# Designing a minibinder against a Planctomycetota dTTP/UTP pyrophosphatase

## The starting design

The target was a dTTP/UTP pyrophosphatase from Planctomycetota, and the binder a 75-residue miniprotein. All structures and binding changes here were computed, not measured.

Target sequence: MGSPPRPRIILASRSPRRRQLANEAGWDIEAIPPPEEAEATAPRRQTDESLEAYVLRLARAKAEAVVATGVRGLILACDTLSEVDGRELGQAADRSEARRMLESLSGRRHRVVTGVCLWQHPERPPLLATDESQLEMGPLDNGFLEWYLDSGLWRGKAGACGFQDERLPLRLIAGSPSNVVGLPLELIDRMIVESQGEAPE

Starting binder: MKRKKVKVTVEPIEGYYDPNELTYLVKFITENGRRTTYLVTIPKEEKSFEHEPGDIIVYVYIDDDGNIFHRYEYR

Backbone model:
């Protein structure tokens, strides 16, 4: 018996990159972004909360916000964060902060973790899982840093860098590239199969 | 259908979830070396038993097509 057709997915995301990846993968999607205020009111990460637990909570909150608007169907929400030496990487506010972030990454490994909430609402409870990728940044000399900072390519990116920026000496050590961009296609494919079938006895 | 048990690490978490549920992170590594974590919620028993993290056994199975499923039991 062949695999069932992929169901229509409601993508609870404002991310153009996630929409692009989903379309490129051939998914039948409808993007319904969660309200911005829903993300702004999420509790801050607690001191003893692992990155995995945190991104799962954020991904679930996005799906819940879409459900609260009356949406029914197979809802997919994601949240992606990066971490080096136990410190979460955010977007740099200015050039000076971007430089410090890039220096902290230079010559080191870091990880990218995406939390996924897949929710056949209202028929089933949400499925929640994470995927992880490990990246390594090669050494960044001062000349390269000055050029990259002046280019503005760091703006709007967590850790002041983007995986798809070919000029960075950034390599994938383990895990999937789609997870680094924020939509772990392989994990989500498995979760969809789980959501459509029953566990074997 | 063949099922394989997968070695897992189970970590309880508290805080932001329904107080009538026990919540665990179930961590494992797939055959391709991919680190995966599932969040599993398990209802507390209605008779007001307090369950310790070690009271829950989570089974993870992978079939021949690589699909993952899980179930849990109370000890």
């Amino acid at each position: 018996m062949g695999s069932p057709p992929r169901p229509r997915i409601i993508l609870a995301s404002r991310s153009p990159r996630r929409r692009q990846l989903a379309n490129e993968a051939g998914w039948d999607i409808e993007a319904i972004p969660p309200p911005e205020e829903a993300e702004a009111t999420a509790p801050r990460r607690q001191t003893d909360e692992s990155l995995e637990a945190y991104v799962l909570r954020l991904a679930r909150a996005k799906a819940e916000a879409v459900v609260a608007t009356g949406v029914r169907g197979l809802i997919l929400a994601c949240d992606t964060l990066s971490e080096v030496d136990g410190r979460e990487l955010g977007q740099a506010a200015d050039r000076s902060e971007a430089r410090r972030m890039l220096e902290s990454l230079s010559g080191r490994r870091h990880r990218v973790v995406t939390g996924v909430c897949l929710w056949q609402h209202p028929e089933r409870p949400p499925l929640l899982a994470t995927d992880e990728s490990q990246l390594e940044m090669g050494p960044l000399d001062n000349g390269f840093l000055e050029w990259y900072l002046d280019s503005g390519l760091w703006r709007g990116k967590a850790g002041a860098c983007g995986f798809q920026d070919e000029r960075l000496p950034l390599r994938l050590i383990a895990g999937s590239p789609s997870n680094v961009v924020g939509l772990p296609l392989e994990l989500i494919d498995r979760m969809i199969v789980e959501s459509q079938g029953e566990a074997p006895e | 259908m063949k099922r394989k048990k997968v070695k897992v690490t189970v970590e309880p978490i508290e805080g932001y979830y329904d107080p009538n549920e026990l919540t665990y992170l179930v961590k494992f590594i797939t055959e391709n070396g991919r680190r995966t974590t599932y969040l599993v919620t398990i209802p507390k028993e209605e008779k007001s038993f307090e369950h310790e993290p070690g009271d829950i056994i989570v089974y993870v199975y992978i079939d021949d097509d690589g699909n993952i499923f899980h179930r849990y039991e109370y000890r």

The binder's third strand lay along a target strand, with backbone hydrogen bonds joining Thr37 to the target's Thr130 and Leu39 to the target's Leu128. On the same binder strand, Arg34 and Arg35 formed salt bridges with the target's Glu186 and Glu132, respectively. The binder's Tyr16 loop reached the target's Arg57, while its sixth strand rested against the target's Arg190, Val193 and Pro200.

Each design was compared with the parent sequence, meaning the best one up to that point.

## The N-terminal loop and third strand

The Arg3→Asn mutant looked like a step backward in predicted binding. Arg3, in the binder's N-terminal loop, had only grazed the target's Pro200 and Glu201, yet the variant had no reliable placement. Losing a positive charge near that acidic tail may have mattered, though such light contact explains little.

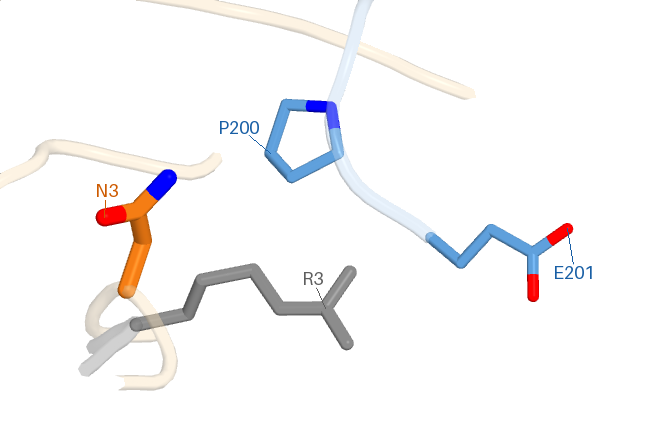
Arg3→Asn near the target's Pro200 and Glu201, with the old side chain gray, the new one orange and target residues blue. Only one of the repeated predictions is pictured each time, with dashes for its possible hydrogen bonds; some don't hold up in repeat predictions, and the text doesn't count them.

The binder bearing Tyr38→Lys and Leu39→Trp was predicted to stick less well than the parent sequence. Tyr38 had packed on the target's Ala129 and hydrogen-bonded to its Glu194, while Leu39 lay against the target's Leu56 and Leu128. No dependable pose emerged. Either added charge or added bulk could have disturbed this largely nonpolar patch.

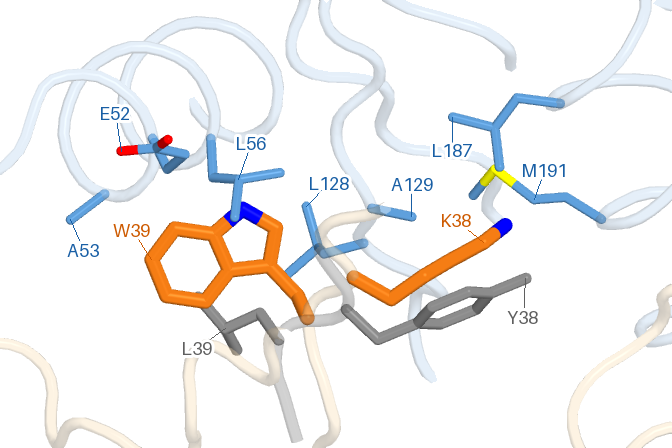
Tyr38→Lys and Leu39→Trp overlaid on the parent pose, near the target's Leu56, Leu128 and Ala129.

Taken on its own, Thr37→Gln appeared to disfavor modelled binding. Besides pairing with the target strand, Thr37 had packed on the target's Glu52, and the variant's position was uncertain. Threonine's branched side chain favors strands, so the longer, more flexible glutamine may have supported the pairing less well.

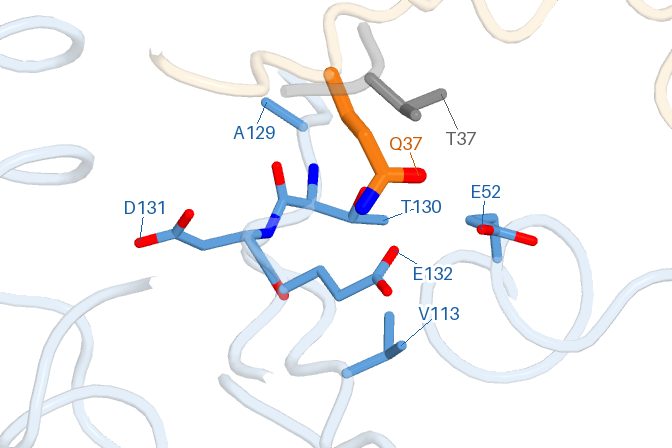
Thr37→Gln overlaid on the parent pose, near the target's Glu52 and Thr130.

Given Leu39→Glu, predicted binding dropped, and the complex could not be modelled with confidence. The change put a carboxylate where leucine had met the target's Leu56 and Leu128. Shielding a charge from water without a partner is costly, which probably made glutamate a poor fit.

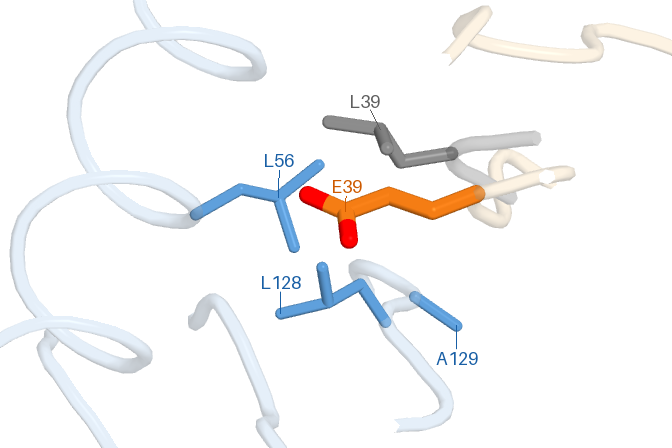
Leu39→Glu overlaid on the parent pose, beside the target's Leu56 and Leu128.

## The binder's loops

The Ile13→Trp variant was expected to bind less tightly than the parent sequence. Ile13 sat in a loop that brushed Ala53 on a target helix, and the variant found no convincing placement. The large indole may have crowded that helix or altered the loop.

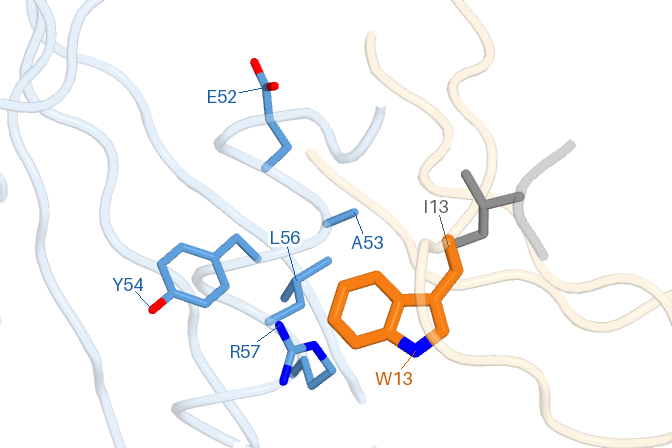
Ile13→Trp overlaid on the parent pose, near the target's Ala53 and Arg57.

The Arg3→Gln change compromised predicted affinity and left the pose unresolved. Glutamine reaches farther than asparagine but is equally neutral. Both results fit a useful attraction between arginine and the target's Glu201, without demonstrating one.

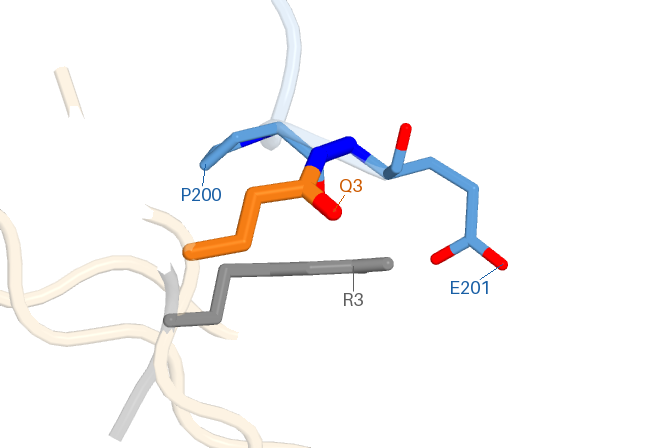
Arg3→Gln beside the target's Pro200 and Glu201.

## The third and sixth strands

Combining Arg35→Glu with Ile68→Thr looked like a setback in the prediction. The first change turned the salt bridge with the target's Glu132 into a potential repulsion. The second put a smaller, polar residue where the sixth strand had packed on the target's Arg190. No trustworthy pose resulted, and although charge reversal was a plausible cause, the changes were not separated.

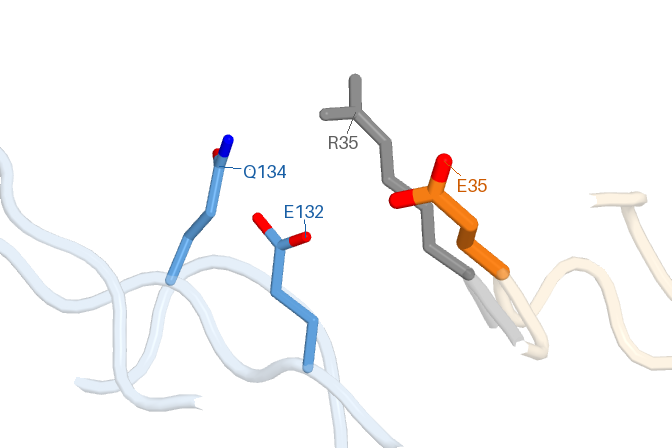
Arg35→Glu overlaid on the parent pose, near the target's Glu132 and Gln134.

The binder bearing Ile68→Val was predicted to stick about as well as the parent sequence, which was retained. Valine, one carbon smaller, gave up the packing on the target's Arg190 and made no consistent contact in its place. That packing apparently contributed little.

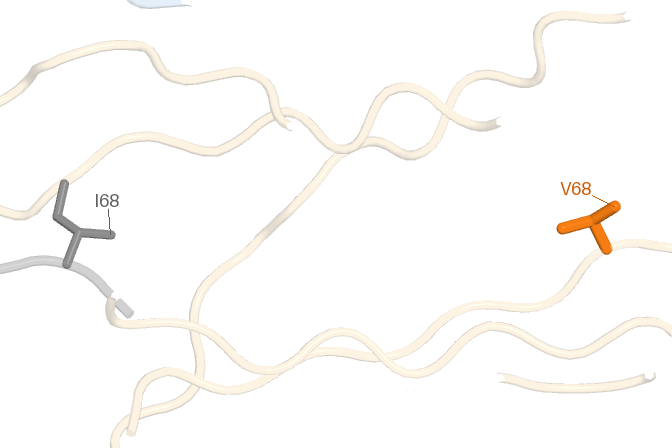
Ile68→Val with the old binder overlaid on the new pose and no target residue close enough to draw.

Taken together, Arg34→Gln, Leu39→Ile and Ile68→Val appeared to disfavor computed binding. Arg34 had packed on the target's Asp131 and paired with its Glu186, and neutral glutamine could not supply a salt bridge. Isoleucine kept position 39 nonpolar but moved the branch point nearer the backbone. The placement became unreliable. Since Val68 alone had been tolerated, suspicion fell on the other two changes.

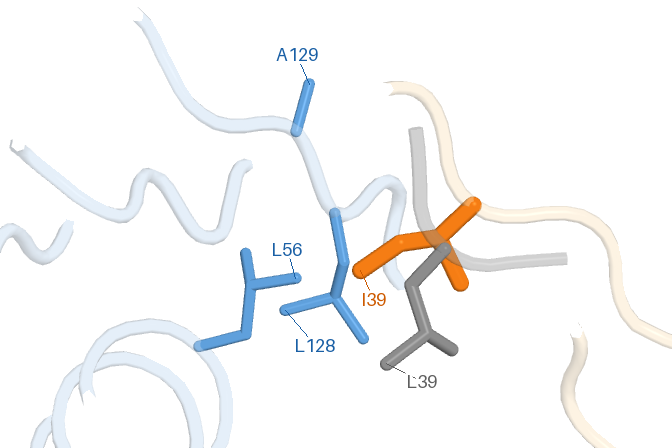
Leu39→Ile overlaid on the parent pose, beside the target's Leu56 and Leu128.

With Leu25→His, Arg34→Leu and Arg35→Ile, predicted binding fell, and no firm pose was obtained. Leu25, on the second strand, had lightly touched the target's Ser50, Ala53 and Leu56. Replacing both arginines left nonpolar side chains to face an acidic surface, a likely mismatch, though the more polar histidine could also have contributed.

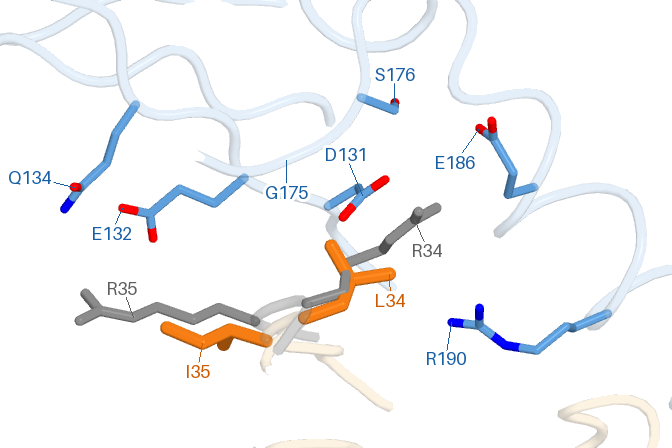
Arg34→Leu and Arg35→Ile overlaid on the parent pose, near the target's Asp131, Glu132 and Glu186.

Taken alone, Thr36→Ser gave a variant expected to bind less tightly than the parent sequence. Thr36 had only skimmed the target's Thr130 and Leu187, yet losing its methyl group left the pose in doubt. Serine's weaker preference for strands may explain more than those contacts do.

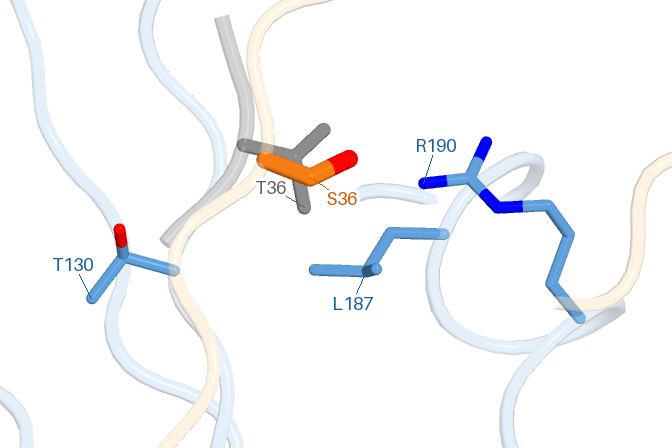
Thr36→Ser overlaid on the parent pose, near the target's Thr130 and Leu187.

The pair Leu39→Lys and Phe69→Leu reduced predicted affinity and gave no credible placement. Lysine brought charge to the target's Leu56 and Leu128, while leucine replaced a ring that had rested on the target's Pro200. The result fit a dislike of either charge at position 39, though the lost ring may have shared the blame.

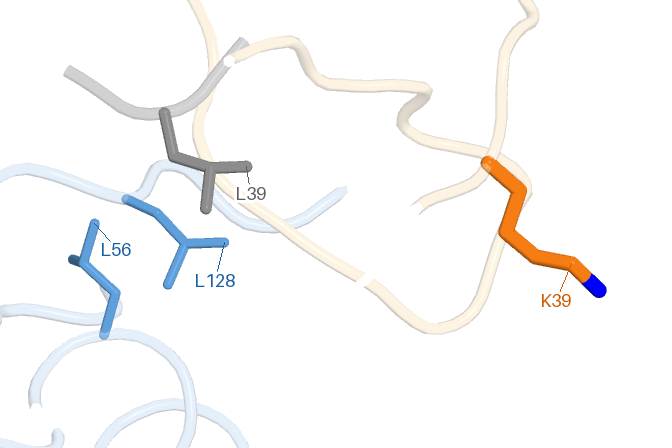
Leu39→Lys overlaid on the parent pose, beside the target's Leu56 and Leu128.

## Around the target's Arg190

The design with Asn32→Asp and Ile68→His looked like a large improvement in predicted binding and became the parent sequence. Asn32, in a loop, had made no lasting contact, whereas aspartate just reached the target's Arg190. His68 packed on that arginine, as isoleucine had. The binder's Tyr38 gained packing on the target's Leu187, while Arg34 lost its salt bridge to the target's Glu186. A nearby negative charge and a flat ring can both suit arginine, but neither change could be credited alone.

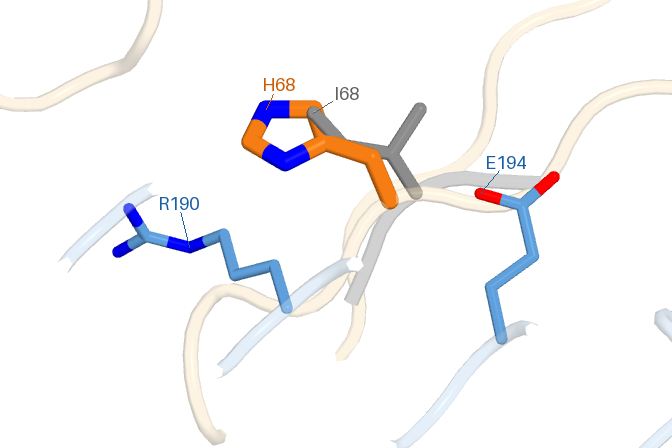
Ile68→His beside the target's Arg190 and Glu194.

The binder bearing Pro53→Phe was predicted to stick better than the parent sequence and replaced it. Proline, on the fourth strand, had made no persistent contact, and phenylalanine only grazed the target's Arg190. The pose shifted, bringing the binder's Lys27 into a salt bridge with the target's Glu52, though also near the target's positive Arg111. The binder's Arg3, Arg34 and Tyr38 lost packing on the target's Pro200, Glu186 and Leu187, respectively. The benefit may have come from reseating the binder or from removing a proline, which fits strands poorly.

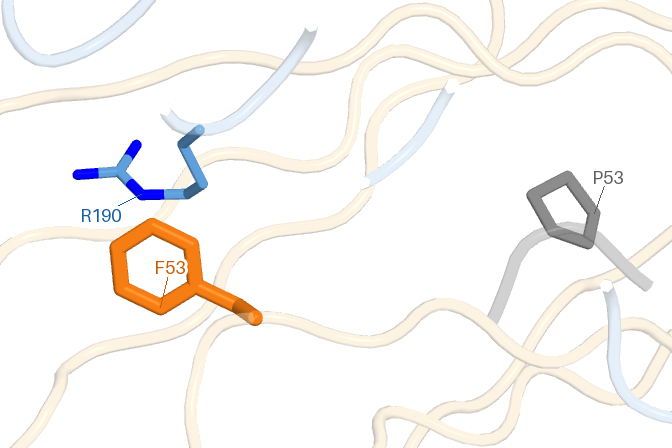
Pro53→Phe near the target's Arg190, with the old binder overlaid on the new pose.

## Along the target helix bearing Leu56 and Arg60

Together, Tyr17→Glu and Leu39→Trp appeared to disfavor modelled binding strongly. Tyr17, in a loop, had brushed the target's Arg60, a contact glutamate did not keep. Trp39 preserved leucine's packing and backbone bond and also reached the target's Arg57. Elsewhere, Thr37 gained a hydrogen bond to the target's Thr130, and Lys27 moved clear of the target's Arg111. These contacts did not explain so large a decline. Tryptophan may have strained the fit, but it was never tested alone.

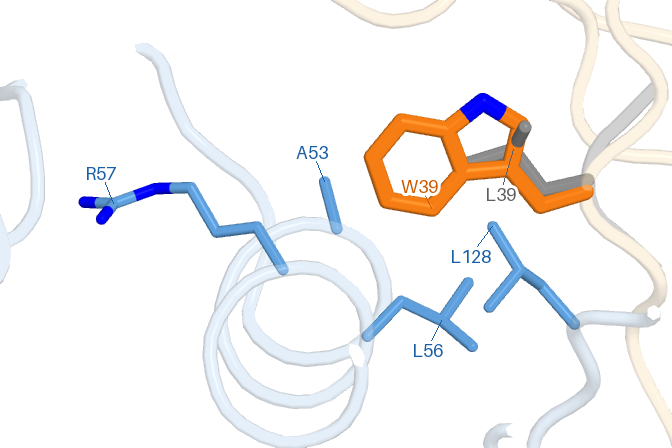
Leu39→Trp among the target's Ala53, Leu56, Arg57 and Leu128.

Given Tyr17→Asp, Tyr24→Phe and Ile29→Glu, predicted binding rose, and all three changes were kept. Asp17 traded the light touch on the target's Arg60 for proximity to its Glu64, a like charge. Positions 24 and 29, on the second strand, had no regular target contact before or after. However, the binder's Gly33 gained a backbone hydrogen bond to the target's Gln134, and Arg35 made a salt bridge with the target's Glu132 while nearing its Arg111. The gain was probably indirect and could not be assigned to any one change.

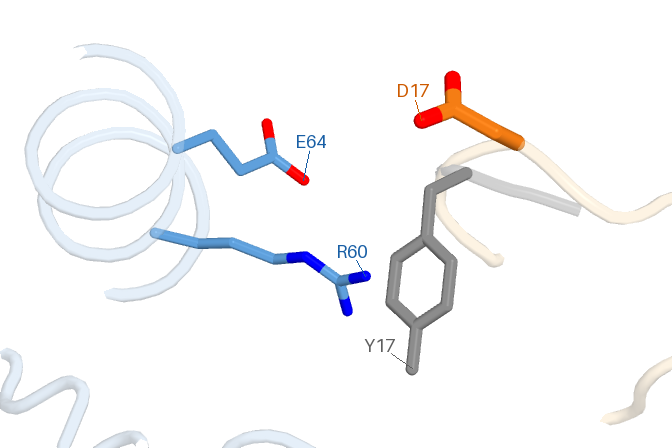
Tyr17→Asp near the target's Arg60 and Glu64.

## The resulting complex

The best design overall carried Tyr17→Asp, Tyr24→Phe, Ile29→Glu, Asn32→Asp, Pro53→Phe and Ile68→His. It was predicted to bind far better than the starting design, with a confidently modelled interface.

Final binder: MKRKKVKVTVEPIEGYDDPNELTFLVKFETEDGRRTTYLVTIPKEEKSFEHEFGDIIVYVYIDDDGNHFHRYEYR

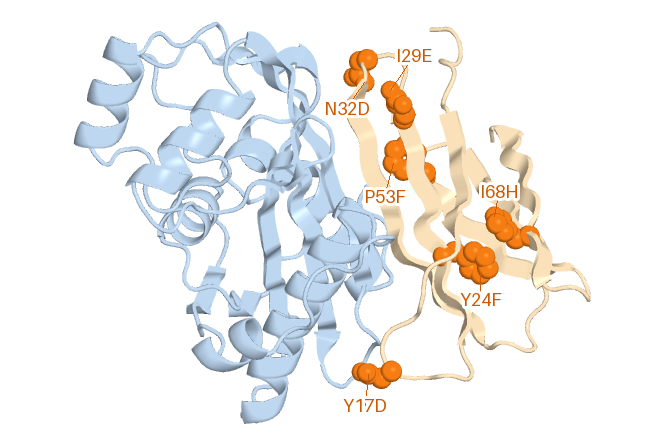
The whole final complex, with the target pale blue, the binder pale orange and side chains that differ from the start as orange spheres.

## What the target wants

The predictions favored keeping the third strand intact. In the final model, the binder's Arg35, Thr37 and Leu39 paired through their backbones with the target's Glu132, Thr130 and Leu128. Arg34 formed salt bridges with the target's Asp131 and Glu186, and Arg35 with its Glu132, suggesting that both positions need long, positive side chains. Threonine was preferred to the alternatives tried at 36 and 37. Leucine at 39 suited the target's Leu56 and Leu128. The aromatic Tyr38 covered the target's Ala129 and Leu187, and Tyr16 rested on the target's Arg57 and Arg60.

The modelled gains came from changes around this core, notably Asp32 with His68, and then Phe53, all near the target's Arg190 when introduced, though none was a main contact in the final model. The predictions argued against charge at 39, bulk at 13 and neutral amides at 3. Tryptophan or isoleucine at 39 and replacements of Arg34, Arg35 or Tyr38 also fared poorly, but were tested only alongside other changes.